The target is a helix-turn-helix domain-containing protein from Flavobacteriales.

Target sequence: MLRIKEILKEHGKTQIDLANELSVTPIGLNKMINGNPTLETLQKIATVLNVEVVDLFTHKNNDEIETIYALREGSYVPVGELKKSK

Starting binder sequence: SDNGPMDHDYVGAVKVRRDSPDALTANIYIFVDRDEAADSLRAIEKHRRELTDFARAFRRGLERRYGKRVTVIFYFRTAKGEPLPTQIIVN

Folding the sequences together gives this model.
Amino acid sequence: MLRIKEILKEHGKTQIDLANELSVTPIGLNKMINGNPTLETLQKIATVLNVEVVDLFTHKNNDEIETIYALREGSYVPVGELKKSK
Amino acid sequence: SDNGPMDHDYVGAVKVRRDSPDALTANIYIFVDRDEAADSLRAIEKHRRELTDFARAFRRGLERRYGKRVTVIFYFRTAKGEPLPTQIIVN
């Protein structure tokens, strides 16, 4: 559900870098990103990584997102991109 | 304690659905760090402003990503998973 590890790779950062920014131990951070971090912790992570809080979550695990994910143009496209995962 | 839901609660699920070609609703399920409904409701009400600001942050991110109007609804559950009779709606 959380995609924090992916975002770190995209930003050229390690989990140790994030732990230092948050002033937590690397072990503590690993538990957070593999578990259920608090709302406040999510805000802090989003701020440090300069992303929106919702970006920390996978958007593909909801059925509605998979059916209406049409980023190319207007709403007329019948979600062809989502179906290609088959 | 003084930190309330923001320091203890967590996001259990994020479900997004299309309302129309130009509008999405994101249903976000928040688990409160309380077993009892009355305690949970008191915590939510005491910190409603912060929770609403958090919901607005979700809406902003989704609007930016999808280019659509987004309504965000926070549903709350106790630590045991029981639904609570309150929501936060931002649109």
């Amino acid at each position: 559900m959380l995609r924090i590890k992916e975002i770190l790779k995209e930003h050229g950062k390690t989990q140790i870098d994030l732990a230092n920014e948050l002033s937590v131990t690397p072990i503590g951070l690993n538990k957070m990103i593999n578990g259920n971090p608090t709302l406040e912790t999510l805000q802090k992570i989003a701020t440090v990584l300069n992303v929106e809080v919702v970006d920390l979550f996978t958007h593909k695990n909801n059925d509605e997102i998979e059916t209406i994910y049409a980023l190319r143009e207007g709403s007329y496209v019948p979600v062809g991109e989502l179906k290609k995962s088959k | 304690s003084d930190n309330g839901p923001m320091d203890h609660d967590y996001v259990g699920a994020v479900k997004v659905r299309r309302d129309s070609p130009d509008a999405l609703t994101a249903n976000i399920y928040i688990f409160v760090d309380r077993d009892e409904a009355a305690d949970s409701l008191r915590a939510i009400e005491k910190h409603r402003r912060e929770l609403t600001d958090f919901a607005r942050a979700f809406r902003r991110g989704l609007e930016r990503r999808y280019g659509k109007r987004v309504t965000v609804i926070f549903y709350f559950r106790t630590a045991k998973g029981e639904p609570l009779p309150t929501q936060i709606i931002v649109n």

All structures here are computer models, and every effect on binding is predicted from them rather than measured.

What does F58I, in the binder's helix, do to the starting sequence?

Result: A large predicted loss. Phe58 rests against the target's Val53, Val54 and Phe57, and the variant cannot be placed reliably on the target. The smaller, branched isoleucine probably cannot cover this hydrophobic patch as the ring does.

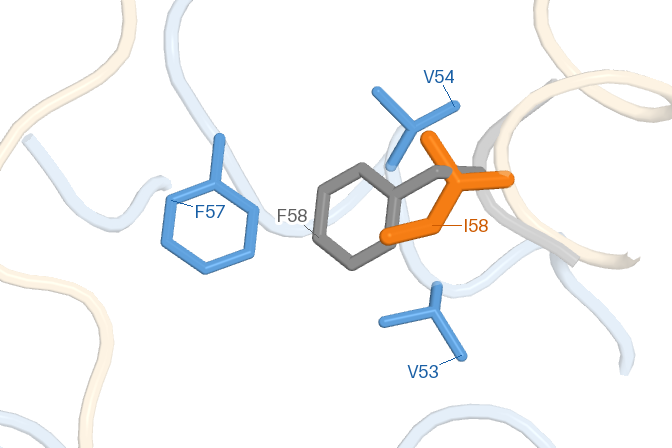
F58I is overlaid on the parent pose, with the old side chain gray, the new one orange, and target Val53, Val54 and Phe57 blue. Here and below, any dashes link polar atoms that lie close in one sampled model; some don't hold up in repeat predictions, and the text doesn't count them.

How does V16M+R64E+R65K compare with the parent sequence?

Result: Predicted binding falls sharply, and no dependable pose emerges. Helix residues Arg64 and Arg65 form salt bridges with target Glu52 and Asp55, respectively, while Val16 is peripheral. Glu64 may repel Glu52, though its effect is not isolated.

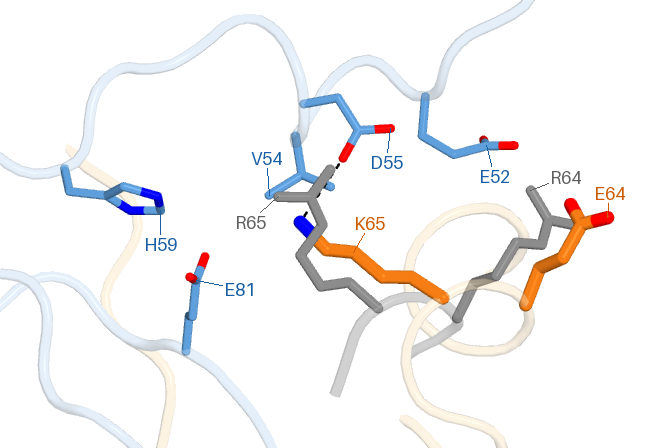
R64E and R65K appear with target Glu52, Asp55 and His59.

What follows from Y10R+V14I+G61T?

Result: The predicted loss is large. In the parent sequence, strand residues Tyr10 and Val14 touch target Asn36 and Phe57, and Gly61 in the helix grazes Glu52 and Val54. Added bulk could crowd the interface, but there is no reliable pose to check.

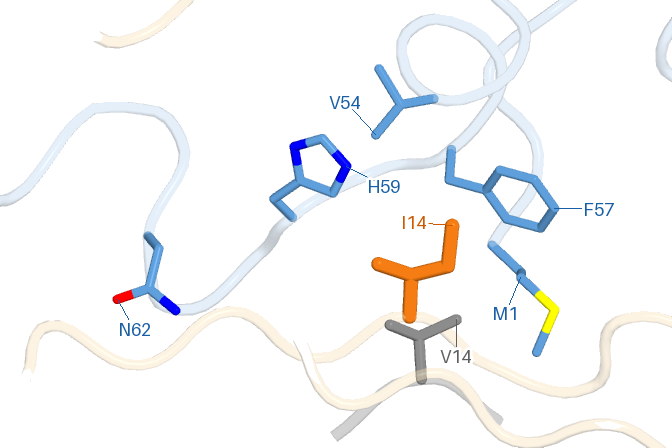
V14I is shown with target Val54, Phe57 and His59.

How does M6A+A57L+R65K fare?

Result: A predicted loss, with the binder's placement uncertain. Loop residue Met6 lies against target Leu39, Glu40 and Gln43, and Ala57 only skims Glu52. Alanine at position 6 would offer less packing, but the helix mutations may also contribute.

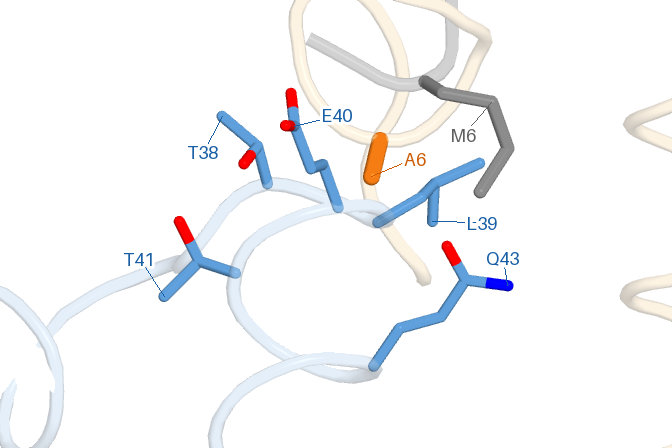
M6A is overlaid on the parent pose beside target Leu39, Glu40 and Gln43.

What happens with M6L alone?

Result: It brings a large predicted loss and no trustworthy pose. Leucine could still make Met6's backbone hydrogen bonds to target Leu39 and Glu40, so its branched side chain may be the difficulty in this parent sequence.

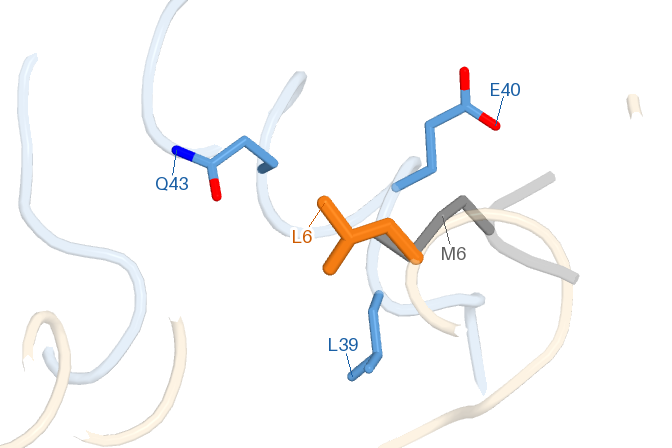
M6L appears with target Leu39, Glu40 and Gln43.

What is the effect of D7T+K15R+R17K?

Result: Predicted binding is essentially unchanged, and the parent sequence stays. As the pose shifts, Thr7 removes a negative charge near target Glu40, Arg15 settles against Asn62, and position 17 loses a faint contact with Glu64. These changes may be minor or may cancel.

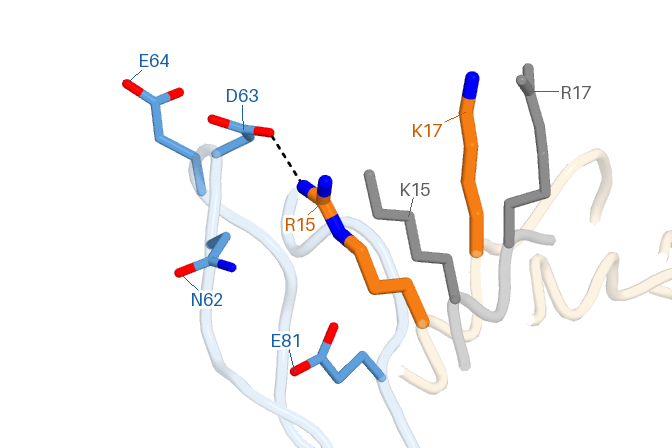
K15R and R17K are shown with target Asn62, Asp63 and Glu64.

Where does H8N+R60H+L62V stand?

Result: It suffers a large predicted loss and cannot be positioned with confidence. In the parent sequence, His8 brushes target Thr38, Arg60 pairs with Glu52 and Leu62 meets Val54. Removing the charge at 60 or shortening the side chain at 62 could be responsible.

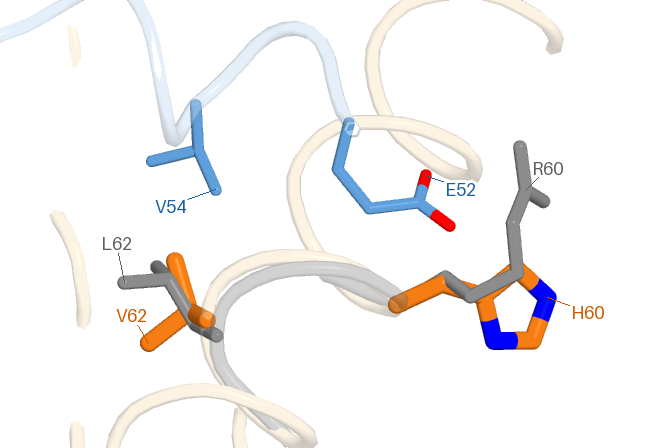
R60H and L62V are overlaid on the parent pose near target Glu52 and Val54.

What does L62Y do in the binder's helix?

Result: A large predicted gain, making this the parent sequence. Tyr62 keeps the contact with target Val54 and adds packing and a hydrogen bond to His59. The pose shifts, and the binder gives up Arg65's salt bridge to Asp55 and Tyr66's hydrogen bond to His59. A ring tipped with a hydroxyl seems to suit this boundary between nonpolar and polar surface.

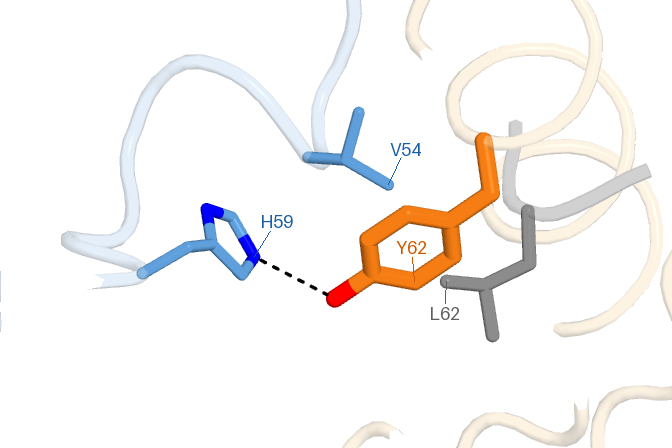
L62Y appears with target Val54 and His59.

How does M6L+D9Y compare with this parent sequence?

Result: About level in predicted binding, so neither mutation is kept. Leu6 loses target Gln43, while Tyr9 retains aspartate's packing and backbone hydrogen bond with Leu39. Binder Asp7 gains a hydrogen bond to Thr38, and Tyr62 loses its bond to His59. The cost of M6L apparently depends on the surrounding sequence.

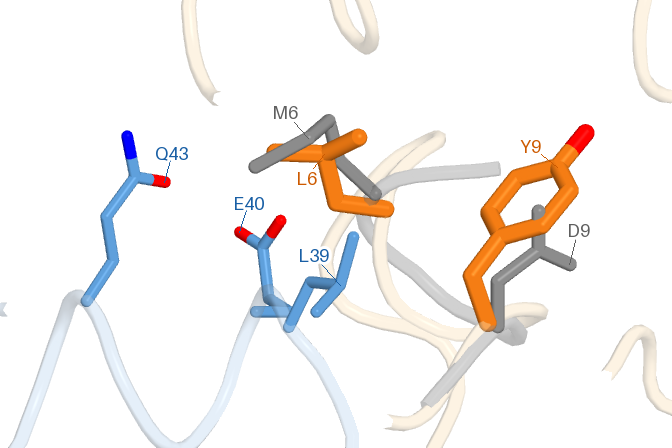
M6L and D9Y are shown with target Leu39, Glu40 and Gln43.

What comes of V11L+S20F+R60N?

Result: A steep predicted loss, without a credible pose. In the parent sequence, Val11 sits against target Phe57, Ser20 grazes Tyr69 and Arg60 pairs with Glu52. Crowding along the strand and loss of the salt bridge are both plausible causes.

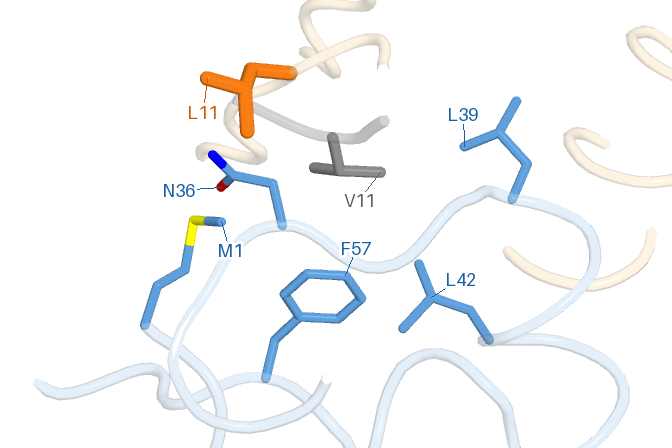
V11L is overlaid on the parent pose among target Leu39, Leu42 and Phe57.

What does Y10R do by itself?

Result: The variant shows a large predicted loss. Where Tyr10 leans on target Asn36, Arg10 also bonds to that residue's backbone and touches Pro37 and Thr38. Binder Arg65 regains its salt bridge to Asp55, but Ile30 loses contact with Leu39. These contacts do not readily explain so large a drop.

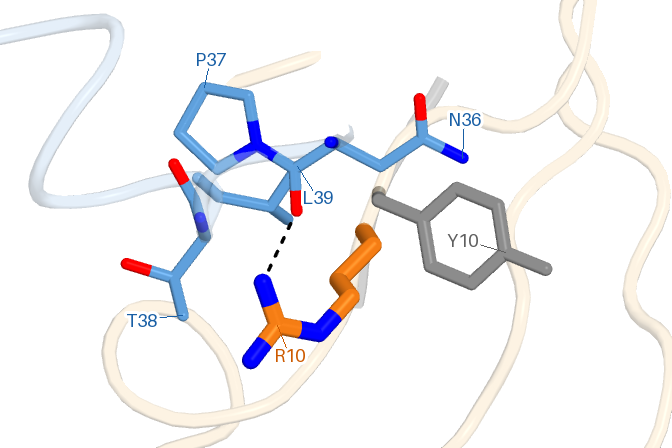
Y10R appears with target Asn36, Pro37, Thr38 and Leu39.

How does D9L+P21S+R65K turn out?

Result: The predicted loss is heavy. Leu9 keeps the contacts with target Leu39, position 21 stays off the interface, and Lys65 rests on His59. In the shifted pose, binder Val14 trades Phe57 for Ile68, Met6 loses Gln43 and Val11 gains Leu39. No single mutation can be blamed.

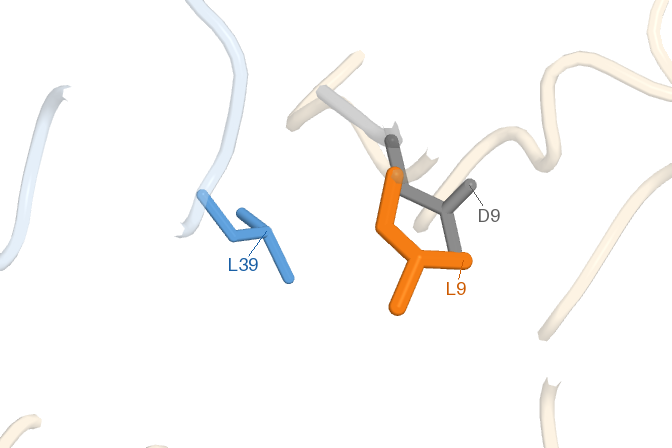
D9L is shown by target Leu39, with the parent binder overlaid on the new pose.

What is the outcome of D7G+Y62L?

Result: A large predicted loss, with no settled placement. Leucine cannot make Tyr62's hydrogen bond to target His59, consistent with the earlier comparison at this position. Gly7 removes a like charge near target Glu40 but may also loosen the binder's loop.

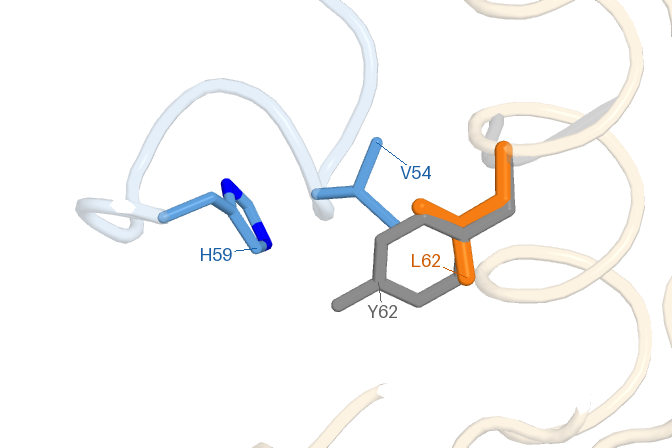
Y62L is overlaid on the parent pose beside target Val54 and His59.

What happens with S20D+R60E+R64E?

Result: Modelled binding drops steeply, and the pose is unresolved. Arg60 and Arg64 both form salt bridges with target Glu52, so glutamates probably turn attraction into repulsion. Ser20 only brushes target Tyr69, and its mutation's share is unknown.

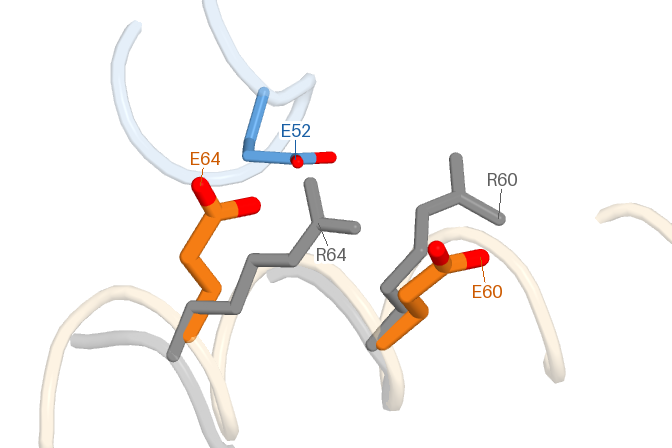
R60E and R64E are overlaid on the parent pose near target Glu52.

How does Y62Q fare?

Result: It gives a large predicted loss and no reliable pose. Glutamine can form hydrogen bonds but lacks the ring that Tyr62 lays against target Val54 and His59, suggesting that polarity alone is not enough.

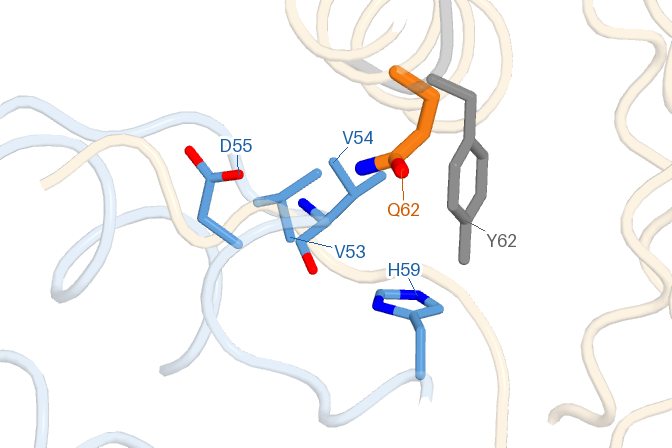
Y62Q is overlaid on the parent pose with target Val54, Asp55 and His59.

What does D9Y+Y10R do to the binder's first strand?

Result: A predicted gain, and both mutations join the parent sequence. Tyr9 keeps the contacts with target Leu39, while Arg10 bonds to the Asn36 backbone and touches Pro37, Thr38 and Tyr76. In the shifted pose, binder Val11 gains a backbone hydrogen bond to Asn36, and Asp7 bonds to Thr38 and meets Glu40 without the earlier charge conflict, although Met6 loses Gln43. Since Y10R alone is unfavorable, Tyr9 seems to help the strand accommodate arginine.

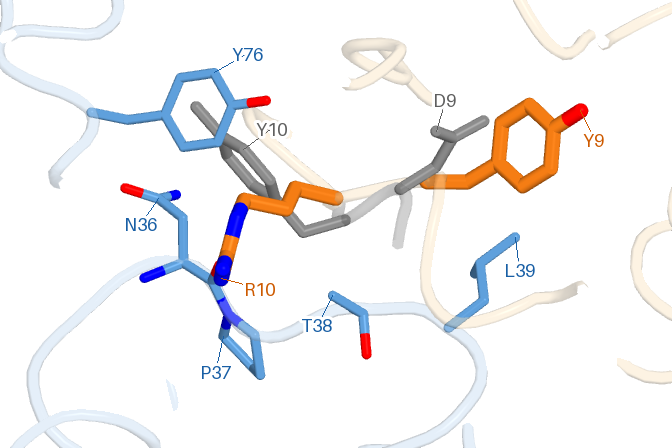
D9Y and Y10R appear with target Asn36, Pro37, Thr38, Leu39 and Tyr76, with the parent binder overlaid on the new pose.

Where does S1Q+K15I+R65N stand against this parent sequence?

Result: It yields a predicted loss and is not kept. The pose shifts, position 1 stays free of steady contacts, Ile15 loses lysine's light touch on target Glu64 and Glu66, and Asn65 gains a hydrogen bond to Asp55. The contacts leave the loss unexplained.

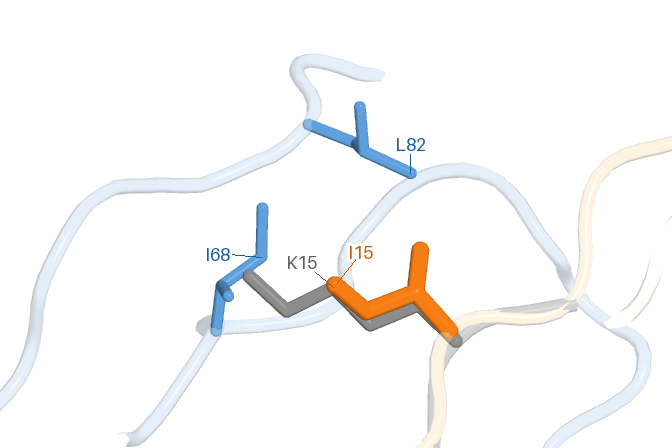
K15I is shown with target Ile68 and Leu82, with the parent binder overlaid on the new pose.

What follows from D2P+V16L+I30L?

Result: There is a predicted gain, and these mutations are carried forward. With a shift in pose, Leu16 reaches target His59, where valine made no steady contact. Leu30 in the second strand keeps the packing against target Leu39, and position 2 remains off the interface. The new contact may help, but no variant isolates it.

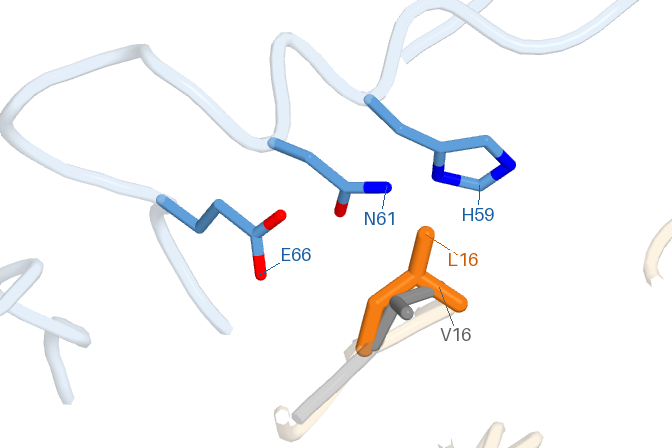
V16L appears with target His59, Asn61 and Glu66, with the parent binder overlaid on the new pose.

The best design overall is D2P+D9Y+Y10R+V16L+I30L+L62Y, a large predicted gain over the start, with a confidently modelled interface.

Final sequence: SPNGPMDHYRVGAVKLRRDSPDALTANIYLFVDRDEAADSLRAIEKHRRELTDFARAFRRGYERRYGKRVTVIFYFRTAKGEPLPTQIIVN

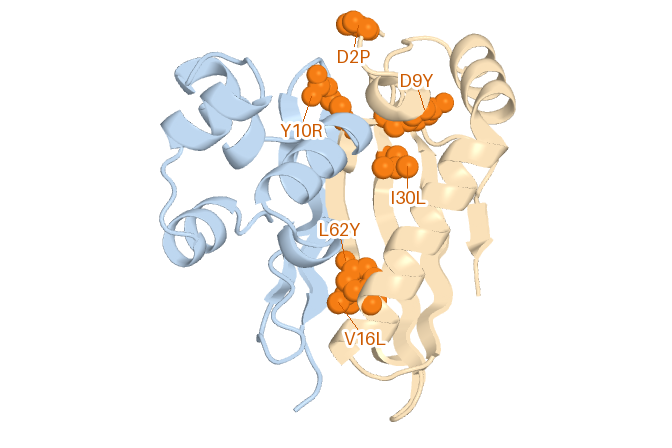
The final complex shows the target in pale blue and the binder in pale orange, with side chains that differ from the start as orange spheres.

Against this target, the predictions favor a binder helix that lays aromatic rings on hydrophobic surface. Phe54 and Phe58 together cover target Leu39, Val53, Val54 and Phe57, while Tyr62 touches Val54 and hydrogen-bonds to His59. Single mutations support phenylalanine over isoleucine at 58, and tyrosine over leucine or glutamine at 62. Positive charge near target Glu52 also appears useful: binder Arg64 keeps that salt bridge, and every variant replacing Arg60 or Arg64 loses predicted binding, though always alongside other mutations.

The binder's opening loop and first strand hold the target's Asn36 to Glu40 stretch, largely through backbone hydrogen bonds from Met6, Tyr9, Val11 and Gly12. Binder Asn3 and Asp7 add hydrogen bonds to target Lys44 and Thr38. Nonpolar side chains at binder positions 11, 14, 16 and 30 complete the packing against target Leu39, Leu42, Phe57 and His59.

The predictions favor keeping methionine at 6 and introducing Arg10 together with Tyr9. They argue against removing the rings at 58 and 62, placing acidic residues opposite target Glu52, or judging a mutation by its added contacts alone.